User: The target is a DUF4252 domain-containing protein from Flavobacterium: MKKLYFIVTLLFLSTATFAQSDAILNFRQVVKEIPNQFDNLKKDLLQDNTEKNYKLYSSKIEDMPISKTIISISPKDGHVYIVTFNVEQMDSMMLRIFGSISQQYINELNEMVKSGNYKGRDYNSNGESITELTDAKDQLVLQYISSSKEHVLIFYGALTK

The starting antibody Fv, numbered sequentially along each chain, is: VH: EVQLQQSGPELVKPGASVKMSCKASGYTSTNYNSNWVKQSHGKSLEWIGRIDPSDGEIFYNQKFKGKATLTVDKSSRTAHMELRSLTSADSALYFCVRTYDRPYLPRDYWGQGTTVTVSS VL: DILLTQSPAILSVSPGERVSFSCRASQSKYVIIHWYQQRTNGSPRLVIKYNDWVASGIPSRFSGSGSGTDFTLSINSVESEDIADYYCQQYAVDGTTFGGGTKLEIK

Predicted complex (target, then binder):
Amino acid sequence: MKKLYFIVTLLFLSTATFAQSDAILNFRQVVKEIPNQFDNLKKDLLQDNTEKNYKLYSSKIEDMPISKTIISISPKDGHVYIVTFNVEQMDSMMLRIFGSISQQYINELNEMVKSGNYKGRDYNSNGESITELTDAKDQLVLQYISSSKEHVLIFYGALTK
Amino acid sequence: EVQLQQSGPELVKPGASVKMSCKASGYTSTNYNSNWVKQSHGKSLEWIGRIDPSDGEIFYNQKFKGKATLTVDKSSRTAHMELRSLTSADSALYFCVRTYDRPYLPRDYWGQGTTVTVSS
Amino acid sequence: DILLTQSPAILSVSPGERVSFSCRASQSKYVIIHWYQQRTNGSPRLVIKYNDWVASGIPSRFSGSGSGTDFTLSINSVESEDIADYYCQQYAVDGTTFGGGTKLEIK
């Protein structure tokens, strides 16, 4: 009984620590793939409409228990990497873990702006708080969209020239 | 908050056409596509098609090509659907639906529906 | 043919019982399933998205599961406000398909 209790506790702590570490590493890995339009991250072709040039892929980066990921290609938005977090359905422990992860995302966004390679801005729209990053060519690079219901990270693949 | 107001019920004769409207408030049109869905009495929901208000791109369900025509007036935030060559099979409840323009991220808002009755 | 098959057509249960709605897809890969609730004289509303995520504003007694060709919506303790028709939907970038629906009744 006591050994099983300790094993469950250690797995729980390990899972939380692993999720936070993965979130930062995954974020940086996706940022690194922006110039390559996420080509090295595309895994399974989920949907294909060749006539309208729409495609959806899964990601080689596995989802955390609290997230879902899709990579989309469209004429309108180009190549887009989307991670969604269902905040409303998180219990109190998941919310604590996600709160730490979301703060680390904000820290990473701030470091990207401090690098001088990106400009950031914040605004509100339709009950959502939005943080956007653009590059030196004023191209949209990243959006972090948050509400009490969900958070969404959207990475935009670089456009040629 | 997004709200959709559809035009009122239509009683029409076979062979005629009907054009219904769906007006939106509370969001920017660039983030949402206009969709239409048919619900026949005792039948499942059928997606008719969608139109992107930013560039006018349209997808139709093959079953409704030639029957339905989708348009959007971006300045008034109003979407329209015209059904032509009406028959009794077209008698149904028609919903407008605004969906987020990301294919994976399903956020949708449904209108109250427009009843179309094709009388004999 | 319809790509999504829902069964049964009618579920009749007592308040507080667990109920499960079945949706079968005609193909096993590349399926993203959403579930909608439609109350009498109401518009459909999203209750489960992306197979197993409970939609915003939906009570936690709702859950979704499934993969491949078989998908399930469950309510673990049915309440009177849950009386409605339930539809599964397959999302695709070039279109969408709804199942035939399952009516939930309370005895």
């Amino acid at each position: 009984m006591k050994k099983l209790y300790f094993i469950v506790t250690l797995l729980f702590l390990s899972t939380a620590t692993f999720a936070q570490s993965d979130a930062i590493l995954n974020f940086r890995q996706v940022v690194k793939e922006i110039p390559n339009q996420f080509d090295n991250l595309k895994k399974d072709l989920l949907q294909d409409n060749t006539e309208k040039n729409y495609k959806l892929y899964s990601s080689k980066i596995e989802d955390m228990p609290i997230s879902k990921t899709i990579i989309s290609i469209s004429p309108k938005d180009g190549h887009v990497y989307i991670v969604t977090f269902n905040v409303e359905q998180m219990d109190s422990m998941m919310l604590r873990i996600f709160g730490s992860i979301s703060q680390q995302y904000i820290n990473e966004l701030n470091e990207m702006v401090k690098s001088g390679n990106y400009k950031g801005r914040d605004y509100n729209s339709n009950g959502e708080s939005i943080t956007e990053l653009t590059d030196a060519k004023d191209q949209l690079v990243l959006q972090y969209i948050s509400s009490s219901k969900e958070h969404v990270l959207i990475f935009y693949g670089a456009l040629t020239k | 908050e997004v709200q959709l107001q559809q035009s009122g019920p239509e009683l029409v004769k076979p062979g005629a056409s009907v054009k219904m409207s769906c007006k939106a408030s509370g969001y920017t049109s660039t983030n949402y596509n206009s969709n239409w869905v048919k619900q026949s009495h005792g039948k499942s929901l059928e997606w008719i098609g969608r139109i992107d208000p930013s560039d006018g791109e349209i997808f139709y369900n093959q079953k409704f090509k030639g029957k339905a025509t989708l348009t959007v007036d971006k300045s008034s935030r109003t979407a329209h659907m015209e059904l032509r060559s009406l028959t009794s099979a077209d008698s149904a409840l028609y919903f407008c639906v605004r969906t987020y323009d990301r294919p994976y991220l399903p956020r949708d808002y449904w209108g109250q529906g427009t009843t179309v009755t094709v009388s004999s | 043919d319809i790509l999504l098959t829902q069964s049964p057509a009618i579920l009749s249960v007592s308040p507080g019982e667990r109920v499960s709605f079945s949706c079968r897809a005609s193909q096993s890969k590349y399926v993203i399933i959403h579930w909608y609730q439609q109350r009498t004289n109401g518009s459909p509303r999203l209750v489960i998205k992306y197979n197993d995520w409970v939609a915003s504003g939906i009570p936690s007694r709702f859950s979704g599961s499934g993969s491949g060709t078989d998908f399930t919506l469950s309510i673990n303790s049915v309440e009177s406000e849950d009386i409605a028709d339930y539809y599964c939907q397959q999302y695709a970038v070039d279109g969408t398909t709804f199942g035939g629906g399952t009516k939930l009744e309370i005895k």

Advisor: All structures and mutation effects here are computed predictions, not measurements.

User: The first design changes heavy-chain tyrosine 27 to histidine and serine 54 to aspartate. What is the binding consequence?

Advisor: None is predicted, so the starting design stays. Histidine touches target Asn126 as tyrosine does. Asp54 turns a glancing contact with target Lys76 into a salt bridge, without evident net benefit.

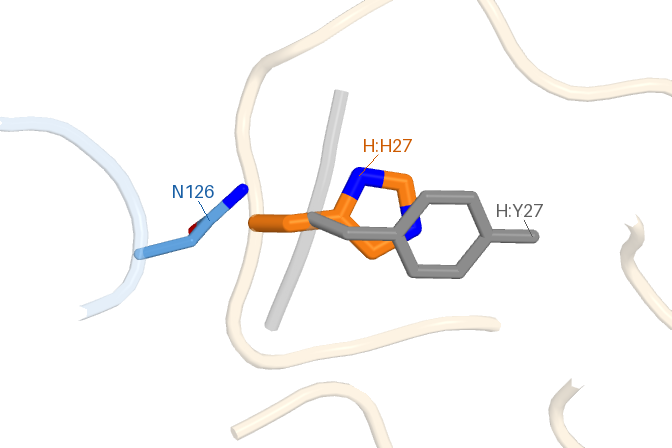
Heavy-chain tyrosine 27 to histidine beside target Asn126, with the old side chain gray, the new orange and the target blue. In every panel, a dashed line is a polar contact in that particular model; the description keeps to bonds found in a majority of the models.

User: Is binding lost with light-chain tryptophan 53 to phenylalanine and alanine 92 to aspartate?

Advisor: No, a large gain is predicted, making this the best design so far. The smaller ring gives up target Phe85 but keeps Ser67, Lys68, Thr84 and Asn86. Where alanine only grazes target Gln47, Asp92 hydrogen-bonds to target Asn49. Either mutation could be responsible.

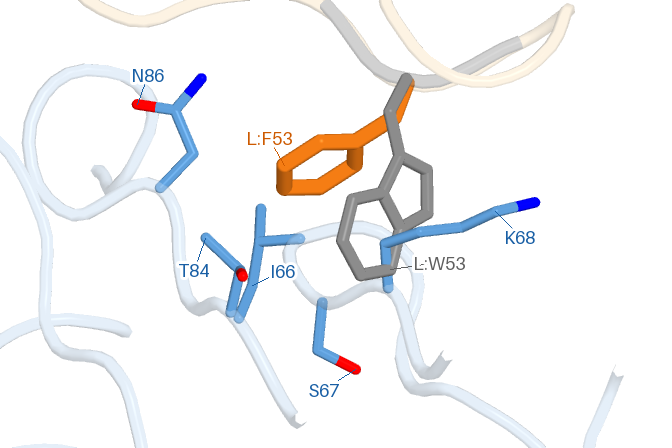
Light-chain tryptophan 53 to phenylalanine, overlaid near target Ser67, Lys68, Thr84 and Asn86.

User: Building on that, is binding stronger or weaker with heavy-chain aspartate 52 to asparagine and serine 54 to aspartate?

Advisor: Weaker, by prediction. Neutral Asn52 loses the salt bridge to target Lys76, and this time Asp54 makes no lasting contact. The missing charge pair is the likely cost.

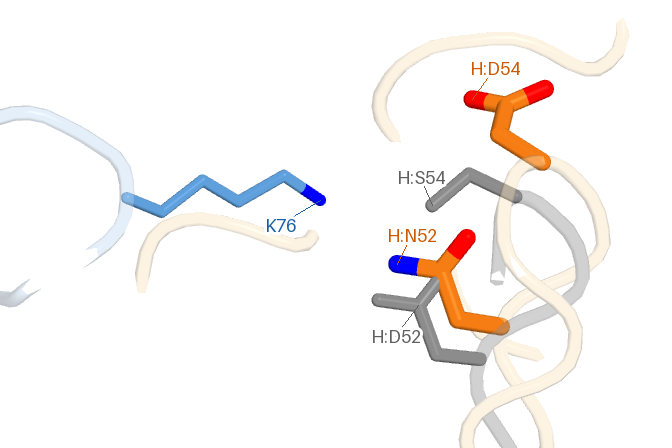
Heavy-chain aspartate 52 to asparagine and serine 54 to aspartate, with target Lys76.

User: Is light-chain tyrosine 30 to proline with valine 93 to isoleucine a downgrade?

Advisor: No, a predicted upgrade, and both mutations carry forward. Tyrosine lies along target Leu45 through Asp48, whereas proline touches only Leu46 but may stiffen its loop. The longer Ile93 keeps target Lys52 and Tyr54 and also reaches Pro75.

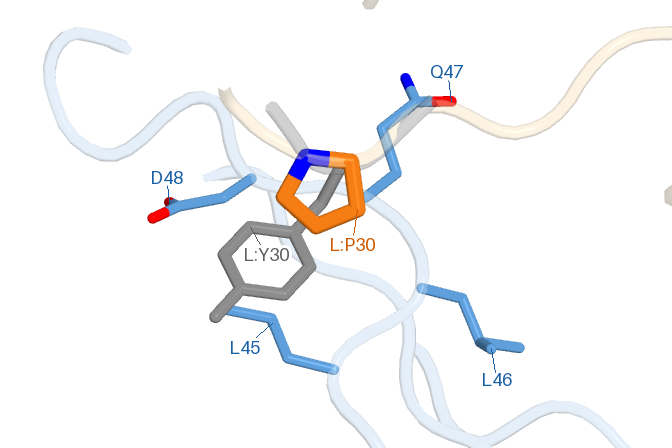
Light-chain tyrosine 30 to proline beside target Leu45 through Asp48.

User: Is it neutral to change heavy-chain arginine 102 to threonine and light-chain aspartate 52 to glutamate?

Advisor: No, it is predicted to be very detrimental. Arginine forms a salt bridge with target Asp77 and a hydrogen bond with Tyr156. Threonine still hydrogen-bonds to Asp77 but lacks that charge and reach. Glu52 preserves the bridge to target Lys68, so suspicion falls mainly on losing arginine.

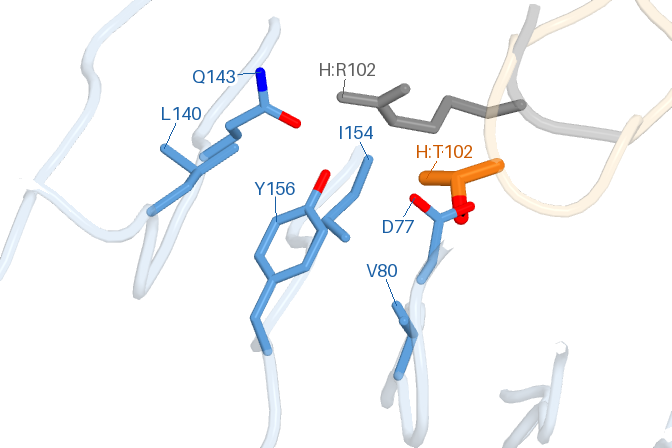
Heavy-chain arginine 102 to threonine near target Asp77 and Tyr156.

User: Briefly describe the binding consequence of heavy-chain aspartate 55 to serine with light-chain phenylalanine 53 to alanine.

Advisor: A steep predicted decline. Serine drops the salt bridge to target Lys76, and heavy-chain Glu57 loses its own, though heavy-chain Asp101 gains one. Phenylalanine covers target Ile66, Ser67, Lys68, Thr84 and Asn86, while alanine reaches only Lys68. Both losses plausibly matter.

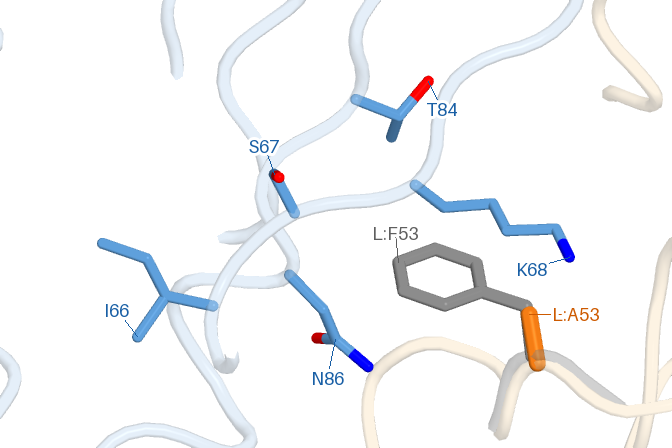
Light-chain phenylalanine 53 to alanine near target Ile66 through Lys68, Thr84 and Asn86.

User: Is binding lost with heavy-chain tyrosine 104 to tryptophan and light-chain isoleucine 32 to tryptophan?

Advisor: Yes, predicted binding falls sharply. Trp104 lacks tyrosine's hydrogen bond to target Asp77 and its contact with Val80. Trp32 leaves target Leu46, Gln47 and Leu56 for Lys68 and Ile70, and light-chain Val31 loses its backbone bond to target Leu46. The bulk may displace that loop.

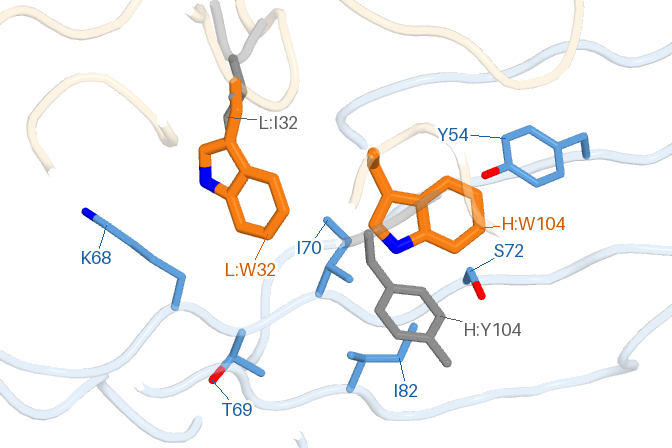
Heavy-chain tyrosine 104 and light-chain isoleucine 32 to tryptophan, overlaid near target Lys68, Ile70, Ser72 and Ile82.

User: Stronger or weaker: heavy-chain arginine 102 to phenylalanine with tyrosine 104 to phenylalanine?

Advisor: Weaker, as modelled. Phe102 rests against target Asp77, Ile154 and Tyr156, and Phe104 against target Leu56, Ser72 and Ile82. Neither offers Asp77 the former salt bridge or hydrogen bond, and nonpolar contact apparently cannot compensate.

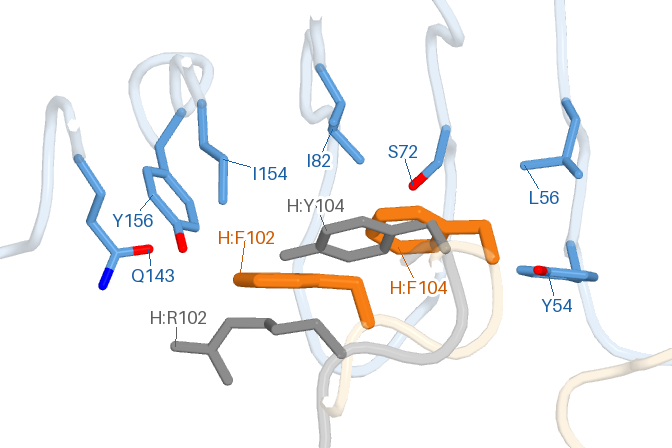
Heavy-chain arginine 102 and tyrosine 104 to phenylalanine, with target Leu56, Ile82, Ile154 and Tyr156.

User: Should heavy-chain serine 29 to phenylalanine with light-chain phenylalanine 53 to leucine count as a downgrade?

Advisor: Yes, a large predicted downgrade. Serine only brushes the target, and Phe29 finds no stable contact. Leu53 loses target Ile66 and Asn86. Heavy-chain Asp55 and Glu57 also give up target Lys76 as heavy-chain Asp101 engages it, so the damage may be partly indirect.

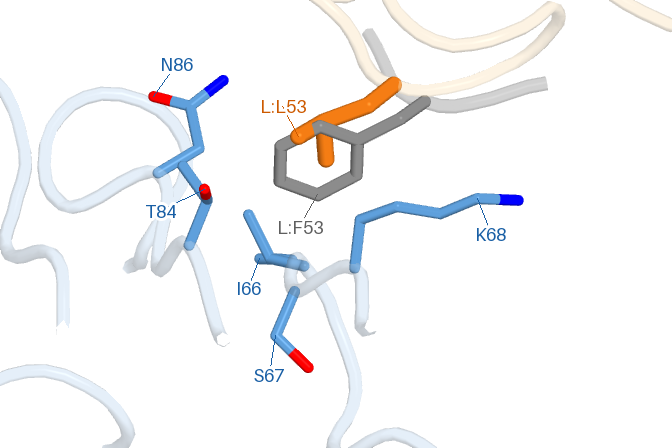
Light-chain phenylalanine 53 to leucine near target Ile66, Lys68 and Asn86.

User: Is light-chain isoleucine 32 to valine with tyrosine 91 to arginine neutral for binding?

Advisor: No, it is predicted to be beneficial and becomes the best design so far. Both positions keep their backbone hydrogen bonds to target Gln47. Valine still meets target Leu46 and Leu56, while arginine gives up target Tyr54. Light-chain Pro30 gains a backbone bond with target Asp48, suggesting a better-seated loop.

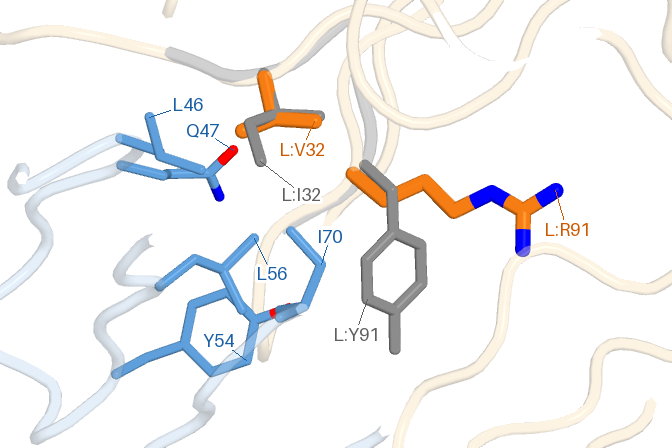
Light-chain isoleucine 32 to valine and tyrosine 91 to arginine, with target Leu46, Gln47, Tyr54 and Leu56.

User: On this background, what is the consequence, of repeating heavy-chain serine 29 to phenylalanine and light-chain phenylalanine 53 to leucine?

Advisor: None is predicted, and the pair is not kept. Position 29 stays unengaged, while Leu53 loses target Asn86 but now retains Ile66. Heavy-chain Arg102 loses its bridge to target Asp77, yet the bridges to target Lys76 survive. The retained contacts may explain why the same mutations are tolerated here.

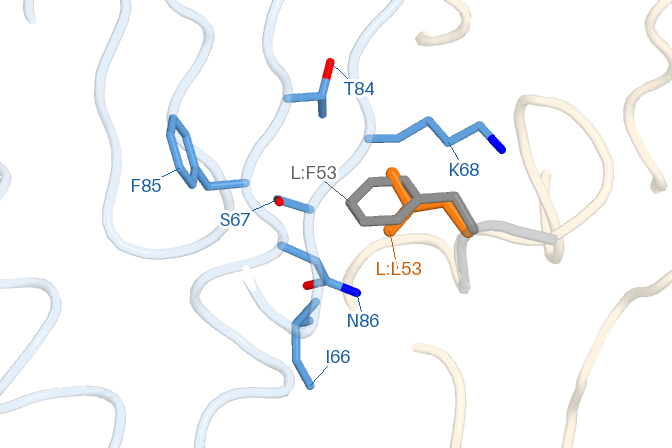
Light-chain phenylalanine 53 to leucine near target Ile66 through Lys68 and Thr84 through Asn86.

User: Is binding lost with heavy-chain tyrosine 104 to phenylalanine and light-chain aspartate 52 to arginine?

Advisor: Yes, predicted binding drops greatly. The antibody cannot be placed reliably, so its new contacts are unknown. Beforehand, Tyr104 only skims the target while Asp52 pairs with target Lys68, making repulsion between arginine and that lysine a plausible cause.

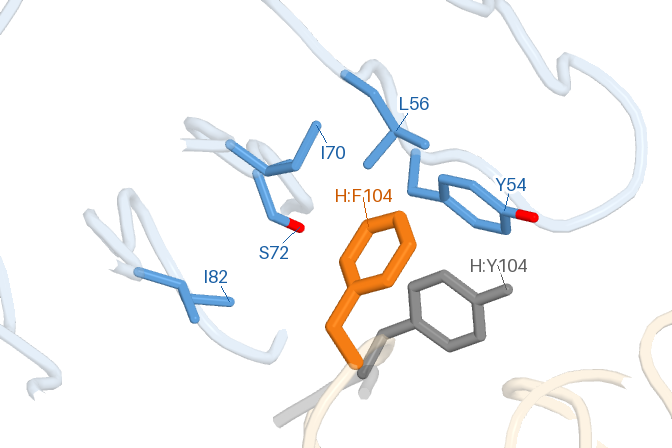
Heavy-chain tyrosine 104 to phenylalanine near target Tyr54 and Ile82.

User: Which word fits heavy-chain arginine 107 to valine with light-chain serine 56 to asparagine: stronger or weaker?

Advisor: Weaker, in the prediction. Valine forfeits arginine's salt bridges to target Glu128 and Glu150. Asn56 keeps target Glu88 and Lys149, adding Asn86 and a hydrogen bond to the Lys149 backbone, but that seems too little to offset the loss.

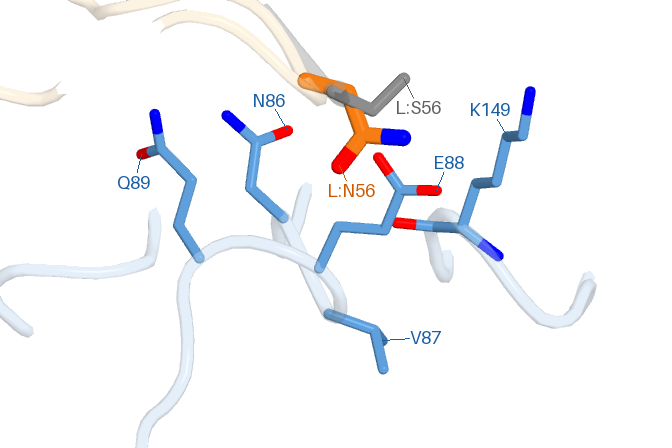
Light-chain serine 56 to asparagine near target Asn86, Glu88 and Lys149.

User: Would heavy-chain arginine 107 to phenylalanine with light-chain valine 32 to tryptophan be a downgrade?

Advisor: Yes, a severe one is predicted, with no trustworthy pose to inspect. Phenylalanine cannot replace arginine's bridges to target Glu128 and Glu150, and tryptophan may not fit valine's place by target Leu46 and Leu56. Their shares cannot be separated.

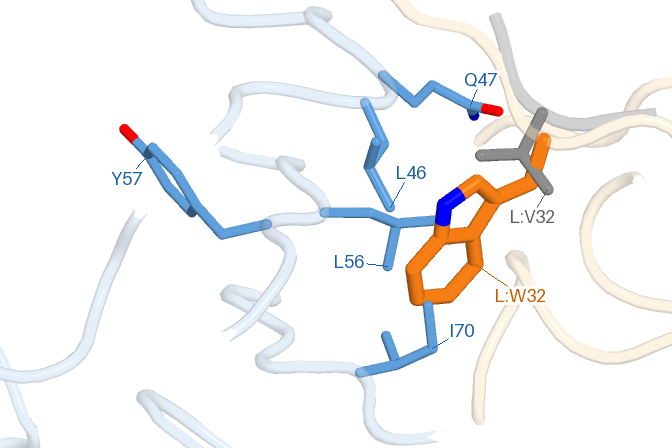
Light-chain valine 32 to tryptophan, laid onto the earlier pose near target Leu46, Gln47 and Leu56.

User: Which design is best overall?

Advisor: The one combining light-chain tyrosine 30 to proline, isoleucine 32 to valine, tryptophan 53 to phenylalanine, tyrosine 91 to arginine, alanine 92 to aspartate and valine 93 to isoleucine. It is predicted to bind far better than the start, with a confidently modelled interface.

Its sequence is: VH: EVQLQQSGPELVKPGASVKMSCKASGYTSTNYNSNWVKQSHGKSLEWIGRIDPSDGEIFYNQKFKGKATLTVDKSSRTAHMELRSLTSADSALYFCVRTYDRPYLPRDYWGQGTTVTVSS VL: DILLTQSPAILSVSPGERVSFSCRASQSKPVVIHWYQQRTNGSPRLVIKYNDFVASGIPSRFSGSGSGTDFTLSINSVESEDIADYYCQQRDIDGTTFGGGTKLEIK

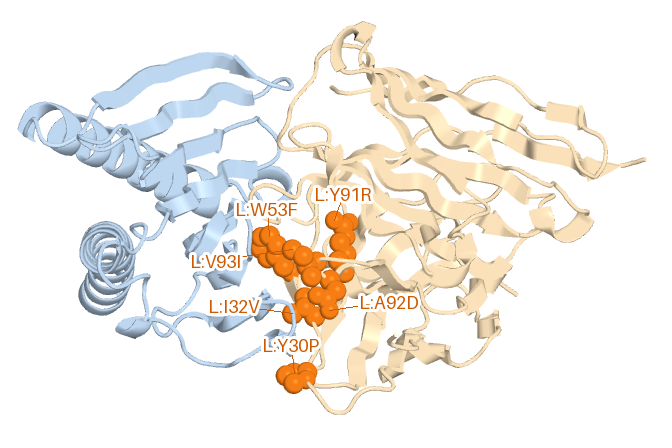
The final complex, with the target pale blue, the antibody pale orange and mutated side chains as orange spheres.

User: What does this target want from a binder?

Advisor: The predictions favor matched charges: heavy-chain Asp52, Asp55 and Glu57 around target Lys76, heavy-chain Arg102 at target Asp77, heavy-chain Arg107 at target Glu128 and Glu150, and light-chain Asp52 at target Lys68.

In the light chain, they also favor compact Pro30 and Val32, whose loop hydrogen-bonds along target Leu46 through Asp48. Phe53 supplies a ring for the patch around target Ile66 and Thr84, Asp92 a polar partner for target Asn49, and Ile93 a nonpolar one for target Tyr54 and Pro75.

They disfavor removing or reversing those charges, tryptophan at light-chain 32 and alanine at light-chain 53, where tolerance of leucine depends on the background. Because the mutations come in pairs, each single-position preference remains an inference.